The target is cell division protein FtsJ from Paenibacillaceae.

Target sequence: MTNTENKPKIHLYMDDWRPCPEGFALARTGEECLTLLRDCEVGILSLDHEMGPDEPSGSEVAARIVANGTFPKEIYLHTSSEYGRRSMYEILYAGKPEHVILHRDSMPEDVRRRAAAEQSQS

Starting nanobody, numbered sequentially rather than by an antibody scheme: QVQLVESGGGSVQAGGSLRLSCAASGTTFSLLSMGWFRQAPGKEREGVAALITYNGKTYYADSVKGRFTVSLDNAKNTVYLQMNSLKPEDTALYYCAAAPYLFRSWDDPDEYDYWGQGTQVTVSA

Backbone model:
């Protein structure tokens, strides 16, 4: 039981160089991502693996998500690194609660459009 | 397509007060950083005040500390700048700015993706 029901609700995109998709908040580092996962209710999280040279990789972030228990509702992986994709997927799959939806691939276009529409008032 | 609309600018005499408002519309809940900048004629745009939306942490330029207060009404997606004890040096075009990420430097204009058109504040001696 928790009493944090009024946390801000966001969708979160973790990437150090790509443009942030419409409707998403952007974490430009792993530490920003972990902070937002702790402090906000995150629906969709999309992770990259390769972050700057002195920053935790997506796999390290995934491991910390598991260790902290700070899961979003749904996870996508948008890395171009096959090693990074497999590493993040295996870490998250092994550690996630059953209700957390984990995808191996990046967000399909219809998911991106739905996320943008959910955040729009028009 | 976030839109930012400022209001509340105007003319006042030194020592007076004004409250600026910046209403955000469109895709708004992902805005993590919001702030106020100002630009006087012939000068570069400078940071005035900023806040982090989800935790309310605030930042101020030294020149306005104790006189200006930035605040956020989450329900209305509106950031305010309460300006008290106004000085002629505060005369400028004031801009609202926002980003979908946590800024690294609150007063760096390049850290903000969305900008309003500005509202003029004029302070007479």
């Amino acid at each position: 039981m928790t009493n944090t029901e009024n946390k801000p609700k966001i969708h979160l995109y973790m990437d150090d160089w790509r443009p942030c998709p419409e409707g998403f908040a952007l974490a430009r580092t792993g530490e920003e991502c972990l902070t937002l996962l702790r402090d906000c209710e995150v629906g969709i999280l999309s992770l990259d693996h390769e972050m700057g040279p002195d920053e935790p990789s997506g796999s390290e972030v995934a491991a910390r998500i598991v260790a902290n228990g700070t899961f979003p509702k749904e996870i996508y992986l948008h890395t171009s690194s096959e090693y990074g994709r497999r590493s993040m997927y295996e870490i998250l799959y092994a550690g996630k609660p059953e209700h957390v939806i984990l995808h191996r691939d990046s967000m399909p276009e219809d998911v991106r459009r739905r996320a943008a529409a959910e955040q729009s008032q028009s | 397509q976030v839109q930012l609309v400022e209001s509340g600018g105007g003319s006042v005499q030194a020592g007076g007060s004004l409250r600026l408002s910046c209403a955000a519309s469109g895709t708004t809940f992902s805005l993590l950083s919001m702030g106020w900048f100002r630009q006087a004629p012939g000068k570069e745009r400078e940071g005035v005040a900023a806040l982090i939306t989800y935790n309310g942490k605030t930042y101020y330029a030294d020149s306005v500390k104790g006189r200006f207060t930035v605040s956020l009404d989450n329900a209305k997606n509106t950031v305010y700048l309460q300006m008290n004890s106004l000085k002629p040096e505060d005369t400028a075009l004031y801009y609202c700015a926002a980003a979908p990420y946590l800024f690294r430097s609150w007063d760096d204009p390049d850290e903000y993706d969305y900008w309003g058109q500005g509202t003029q504040v004029t302070v007479s001696a």

All structures and effects on binding described here were predicted by a computer model, not measured.

## Mutant 1: L32F

Leu32 in the binder's CDR1 rested against target Ala25 and Leu36. Changing it to phenylalanine was predicted to impair binding severely. The model could no longer place the nanobody reliably, perhaps because a rigid aromatic ring did not fit this small hydrophobic patch.

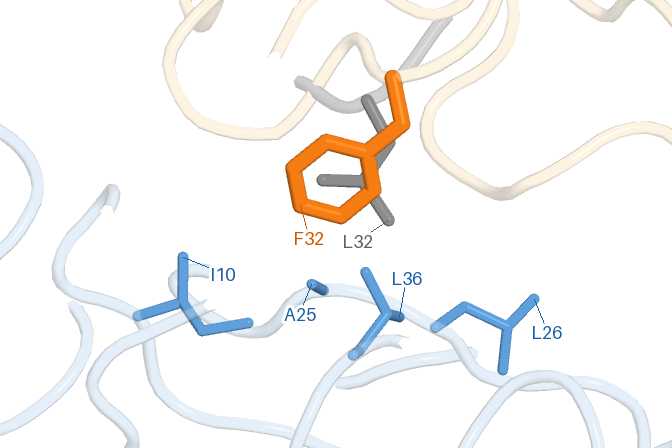
L32F near target Ala25 and Leu36, with the old side chain in gray, the new one in orange and target residues in blue. Here and below, any dashes link polar atoms that lie close in one sampled model; some don't hold up in repeat predictions, and the text doesn't count them.

## Mutant 2: R104W

Tryptophan replaced CDR3 Arg104, which lay against target Arg28 despite their shared positive charge. The mutant fell far short of the starting design in silico and had no dependable binding mode. Any benefit from removing the repulsion was apparently outweighed by losing the arginine.

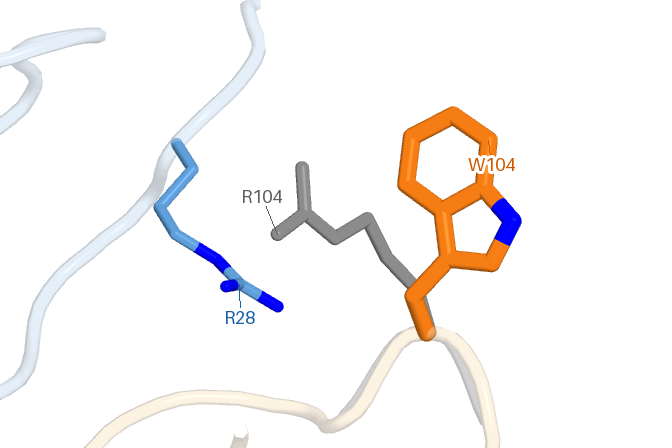
R104W beside target Arg28, with the mutant laid onto the earlier design's pose.

## Mutant 3: Y54R

Tyr54 in CDR2, which touched target Leu36, Asp39 and Cys40, became arginine. The modelled interaction got much weaker, and no convincing complex emerged. Although Asp39 offered an opposite charge, a long cationic side chain may have suited this partly hydrophobic surface poorly.

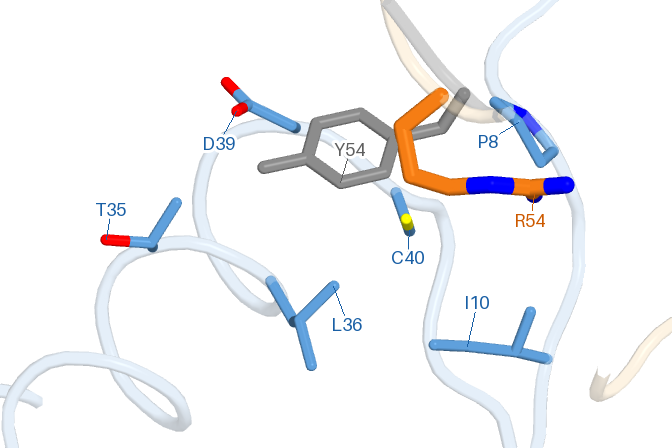
Y54R with target Leu36, Asp39 and Cys40.

## Mutant 4: R104P

Binder Arg104, the neighbour of target Arg28, was next exchanged for proline. This was expected to reduce affinity sharply. The docking was too uncertain to interpret, but proline restricts the backbone and lacks an amide hydrogen, so it may have disturbed a CDR3 shape that arginine supported.

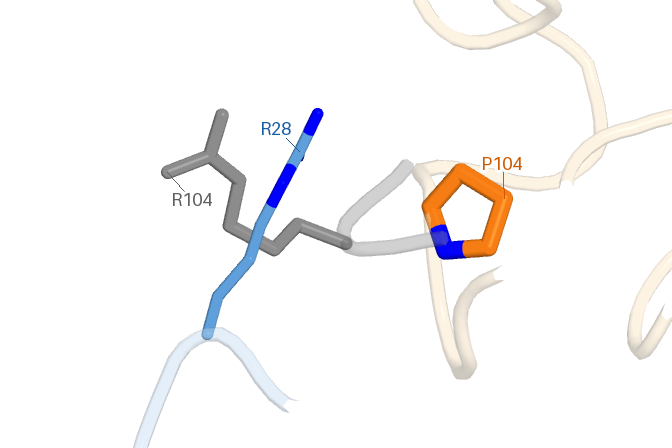
R104P next to target Arg28.

## Mutant 5: F29P

Proline took the place of CDR1 Phe29, which leaned on target Gln119. The mutant outperformed the starting design in silico and became the best design so far.

Pro29 had no consistent target contact, but there were changes elsewhere. Binder Tyr54 gained a hydrogen bond to target Asp39, binder Pro100 settled against target Cys20 and Leu26, and binder Arg104 stopped packing against target Arg28. Proline may have stiffened CDR1 in a shape that seated the rest of the interface better.

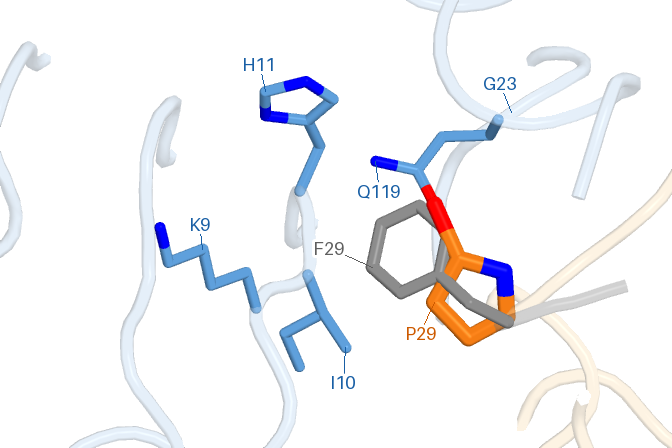
F29P with target Ile10, Gly23 and Gln119.

## Mutant 6: L32V

With F29P carried forward, binder Leu32, still against target Ala25 and Leu36, was shortened to valine. The modelled interaction weakened. Val32 only grazed Ala25, and although binder Leu102 picked up target Thr35, binder Pro100 lost target Cys20. Valine probably lacked the reach to cover the patch.

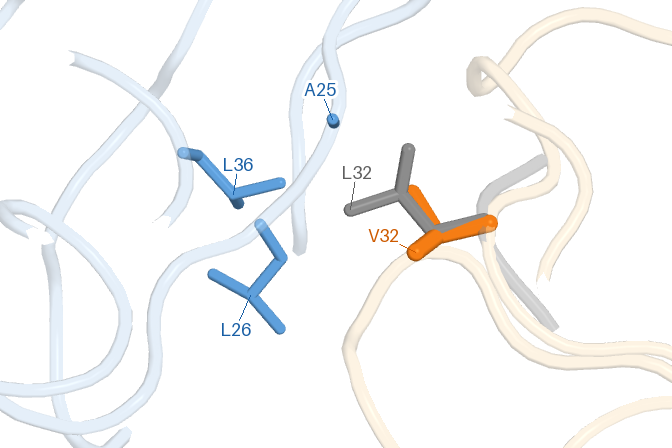
L32V with target Ala25, Leu26 and Leu36.

## Mutant 7: F103Y and E111Y

Two CDR3 residues became tyrosine together: Phe103, which brushed target Arg28, and Glu111, which formed a salt bridge with it. The pair was predicted to impair binding greatly, and the nanobody's placement became unreliable. Losing the charge pair was a plausible contributor, but this mutant could not separate the two substitutions.

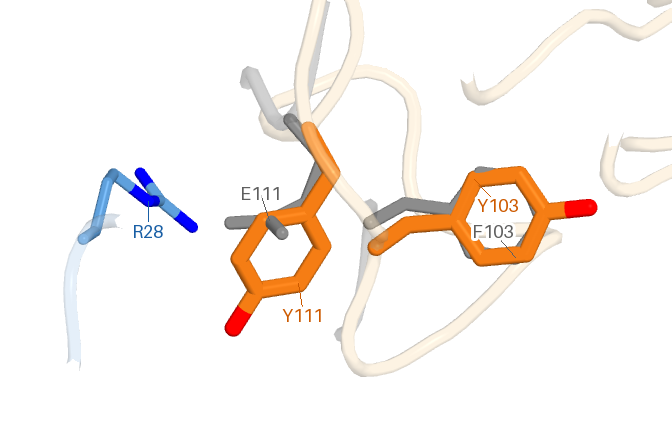
F103Y and E111Y around target Arg28.

## Mutant 8: F103Y

The substitution at binder Phe103, in light contact with target Arg28, was then made alone. It underperformed the best design so far in silico, though by less than the double mutant. Tyr103 kept the same glancing contact, so the contacts did not explain the loss. The comparison suggested that E111Y had added to the damage.

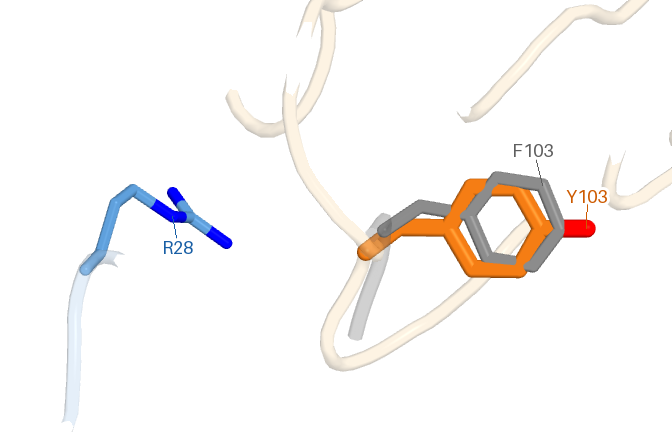
F103Y beside target Arg28.

## Mutant 9: E111W

Binder Glu111, the salt-bridge partner of target Arg28, was replaced with tryptophan. Predicted affinity dropped. Trp111 found no lasting partner on the target, binder Leu102 lost its backbone hydrogen bond to Arg28, and binder Arg104 no longer sat near that residue. The glutamate may therefore have held Arg28 in position for the rest of CDR3.

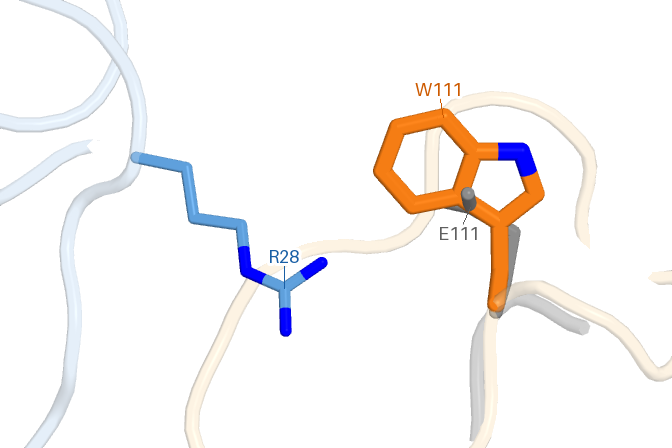
E111W and target Arg28.

## Mutant 10: T28L and I52L

Thr28 in CDR1 and Ile52 in CDR2, neither in regular contact with the target, both became leucine. The modelled interaction got stronger, and both substitutions joined F29P in the best design so far.

Leu28 lightly touched target Gln119 and Ser122, while Leu52 still had no stable contact. Binder Tyr54 lost its packing with target Pro8 and its hydrogen bond to Asp39, and binder Pro100 lost its packing with target Leu26. These changes did not account for the gain, and neither substitution could be credited alone.

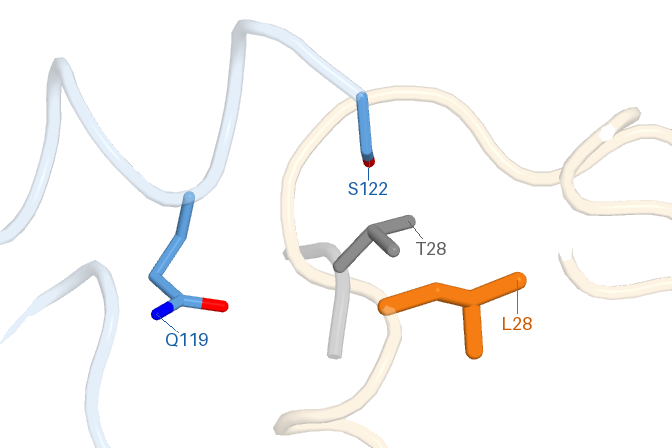
T28L with target Gln119 and Ser122.

## Mutant 11: L102P

Leu102 in CDR3, whose backbone hydrogen-bonded to target Arg28, was changed to proline. The substitution was expected to reduce affinity.

Pro102 nevertheless kept that bond and lay against target Glu32 and Leu36, while binder Ser30 traded its packing with target Phe24 for a backbone hydrogen bond. Nothing here clearly explained the loss, though proline may have strained the loop.

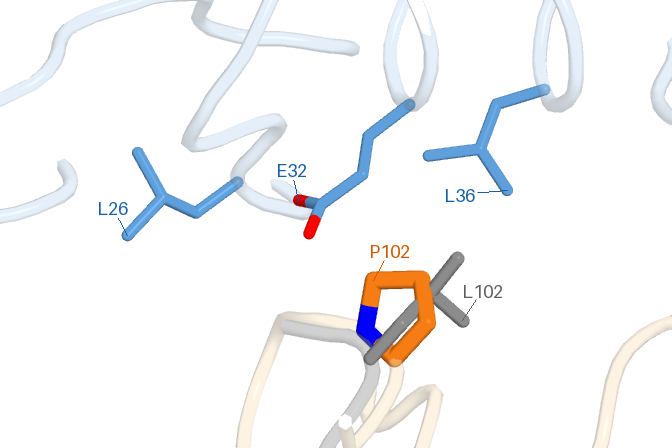
L102P with target Leu26, Glu32 and Leu36.

## Mutant 12: L32W

Tryptophan was substituted for binder Leu32 at its contact with target Ala25 and Leu36. In silico, the mutant underperformed by a wide margin and gave no trustworthy bound arrangement. As with phenylalanine, the ring was probably too bulky, and excess size seemed more costly here than valine's short reach.

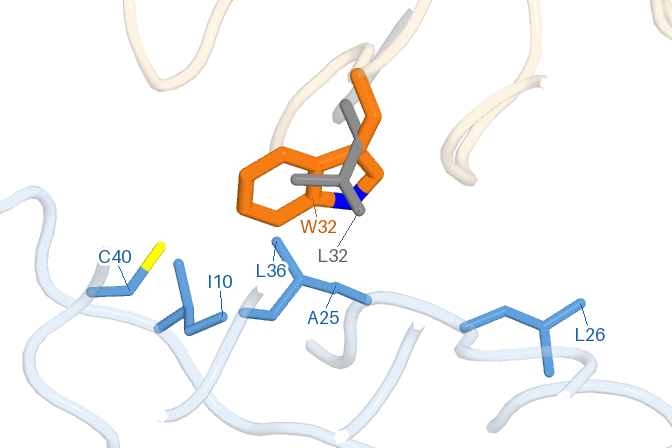
L32W among target Ile10, Ala25, Leu36 and Cys40.

## Mutant 13: Y54F

Binder Tyr54 now lay against target Thr35, Leu36, Asp39 and Cys40, and phenylalanine removed only its hydroxyl. This was predicted to impair binding. Phe54 touched the same residues, so lost packing was not an evident cause. The hydroxyl may have suited the polar surroundings of Asp39, even though the best design so far showed no hydrogen bond there.

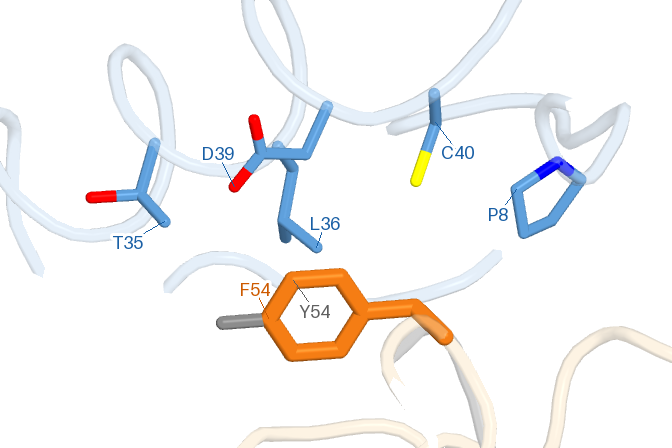
Y54F with target Thr35, Leu36, Asp39 and Cys40.

## Mutant 14: P29L

Binder Pro29, which by this stage touched target Ile10, became leucine. The modelled interaction got far weaker. Leu29 made no persistent contact, and the nanobody sat on the target differently. Together with the earlier advantage over phenylalanine, this suggested that proline's backbone constraint mattered more than hydrophobic bulk.

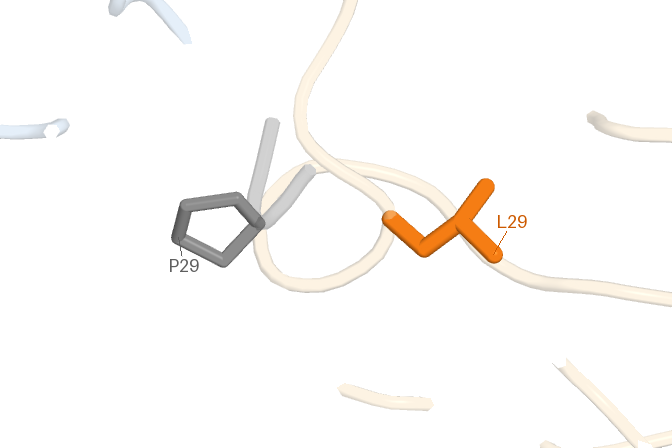
P29L with the old binder laid onto the new pose and no target residue close enough to draw.

## Mutant 15: L32E

Glutamate replaced binder Leu32 opposite target Ala25 and Leu36. Expected affinity fell steeply, and the model could not settle on a complex. Burying a carboxylate against nonpolar side chains would cost it its bound water with little in return, a likely reason for the loss.

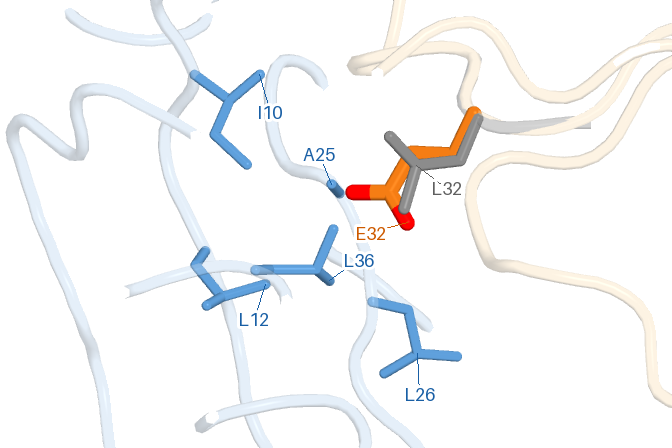
L32E near target Ala25 and Leu36, with the mutant laid onto the earlier design's pose.

## Mutant 16: Y54S

Binder Tyr54 was cut back to serine, removing the ring that met target Thr35, Leu36, Asp39 and Cys40. Predicted binding was essentially unchanged, and the best design so far kept its tyrosine.

Ser54 only skimmed target Pro8, Leu36, Asp39 and Cys40, and binder Pro100 lost contact with target Cys20. The ring thus appeared dispensable. Serine and tyrosine share a hydroxyl that phenylalanine and arginine lack, so an uncharged polar group may have been what counted.

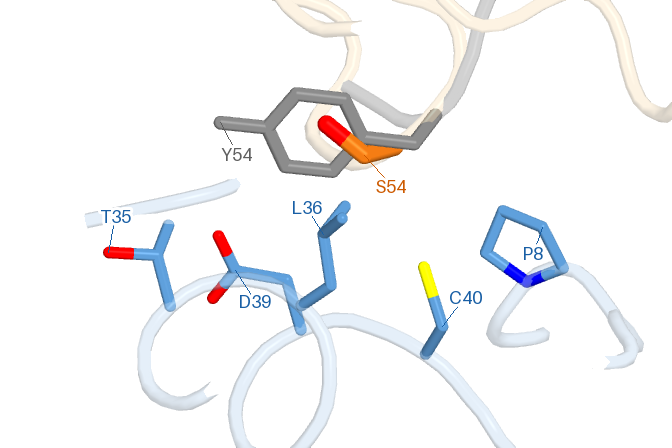
Y54S with target Pro8, Leu36, Asp39 and Cys40.

## Mutant 17: S30T

Ser30 in CDR1, resting on target Phe24 and Ala25, gained a methyl group by becoming threonine. The substitution was predicted to improve binding and was kept.

Thr30 stayed against Ala25, hydrogen-bonded to target Gln119 and the backbone of Gly23, and paired backbone to backbone with Phe24. Binder Leu28 also gained a backbone hydrogen bond with Gly23, and binder Pro100 regained its packing against target Leu26. Threonine's branched side chain favors an extended backbone, which may have aligned CDR1 with this target loop.

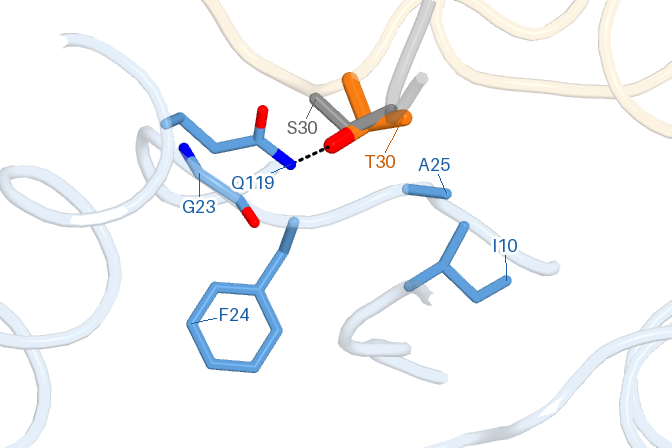
S30T with target Gly23, Phe24, Ala25 and Gln119.

## The resulting design and what the predictions favor

The best design overall carried T28L, F29P, S30T and I52L, and it far outperformed the starting nanobody in silico, with a confidently modelled interface.

Final sequence: QVQLVESGGGSVQAGGSLRLSCAASGTLPTLLSMGWFRQAPGKEREGVAALLTYNGKTYYADSVKGRFTVSLDNAKNTVYLQMNSLKPEDTALYYCAAAPYLFRSWDDPDEYDYWGQGTQVTVSA

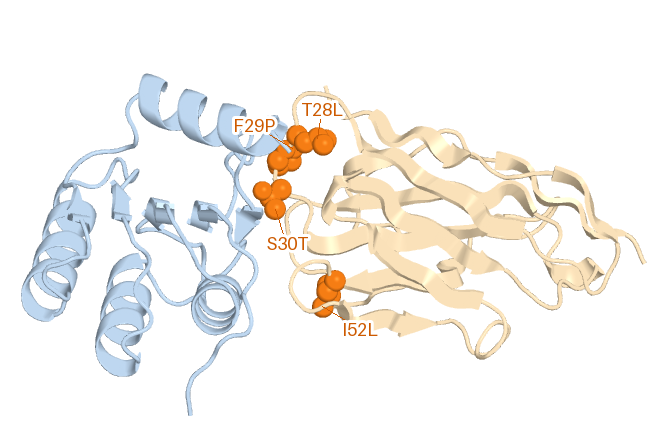
The whole final complex, with the target in pale blue, the binder in pale orange and the side chains that differ from the start as orange spheres.

The predictions favored a binder that met the target's Gly23 to Leu26 stretch with backbone hydrogen bonds, supplied by binder Leu28, Thr30 and Pro100. In CDR1, that went with proline at 29, probably for loop shape, and threonine at 30. Leucines at 28 and 52 were favored as a pair, their separate roles unknown.

Against target Ala25 and Leu36, binder position 32 did best with a medium-sized aliphatic side chain, leucine. Position 54, near target Asp39, accepted hydroxyl-bearing tyrosine or serine. Around target Arg28, the predictions favored the original CDR3, with packing from Tyr101, a backbone hydrogen bond from Leu102 and a salt bridge from Glu111.

The binder changes to avoid, by these predictions, were aromatic, shorter or acidic residues at 32, phenylalanine or arginine at 54, large hydrophobic residues at 29, proline at 102, tyrosine at 103 and aromatic replacements for Glu111. The same held for tryptophan or proline in place of Arg104, however unfavorable its charge looked beside target Arg28.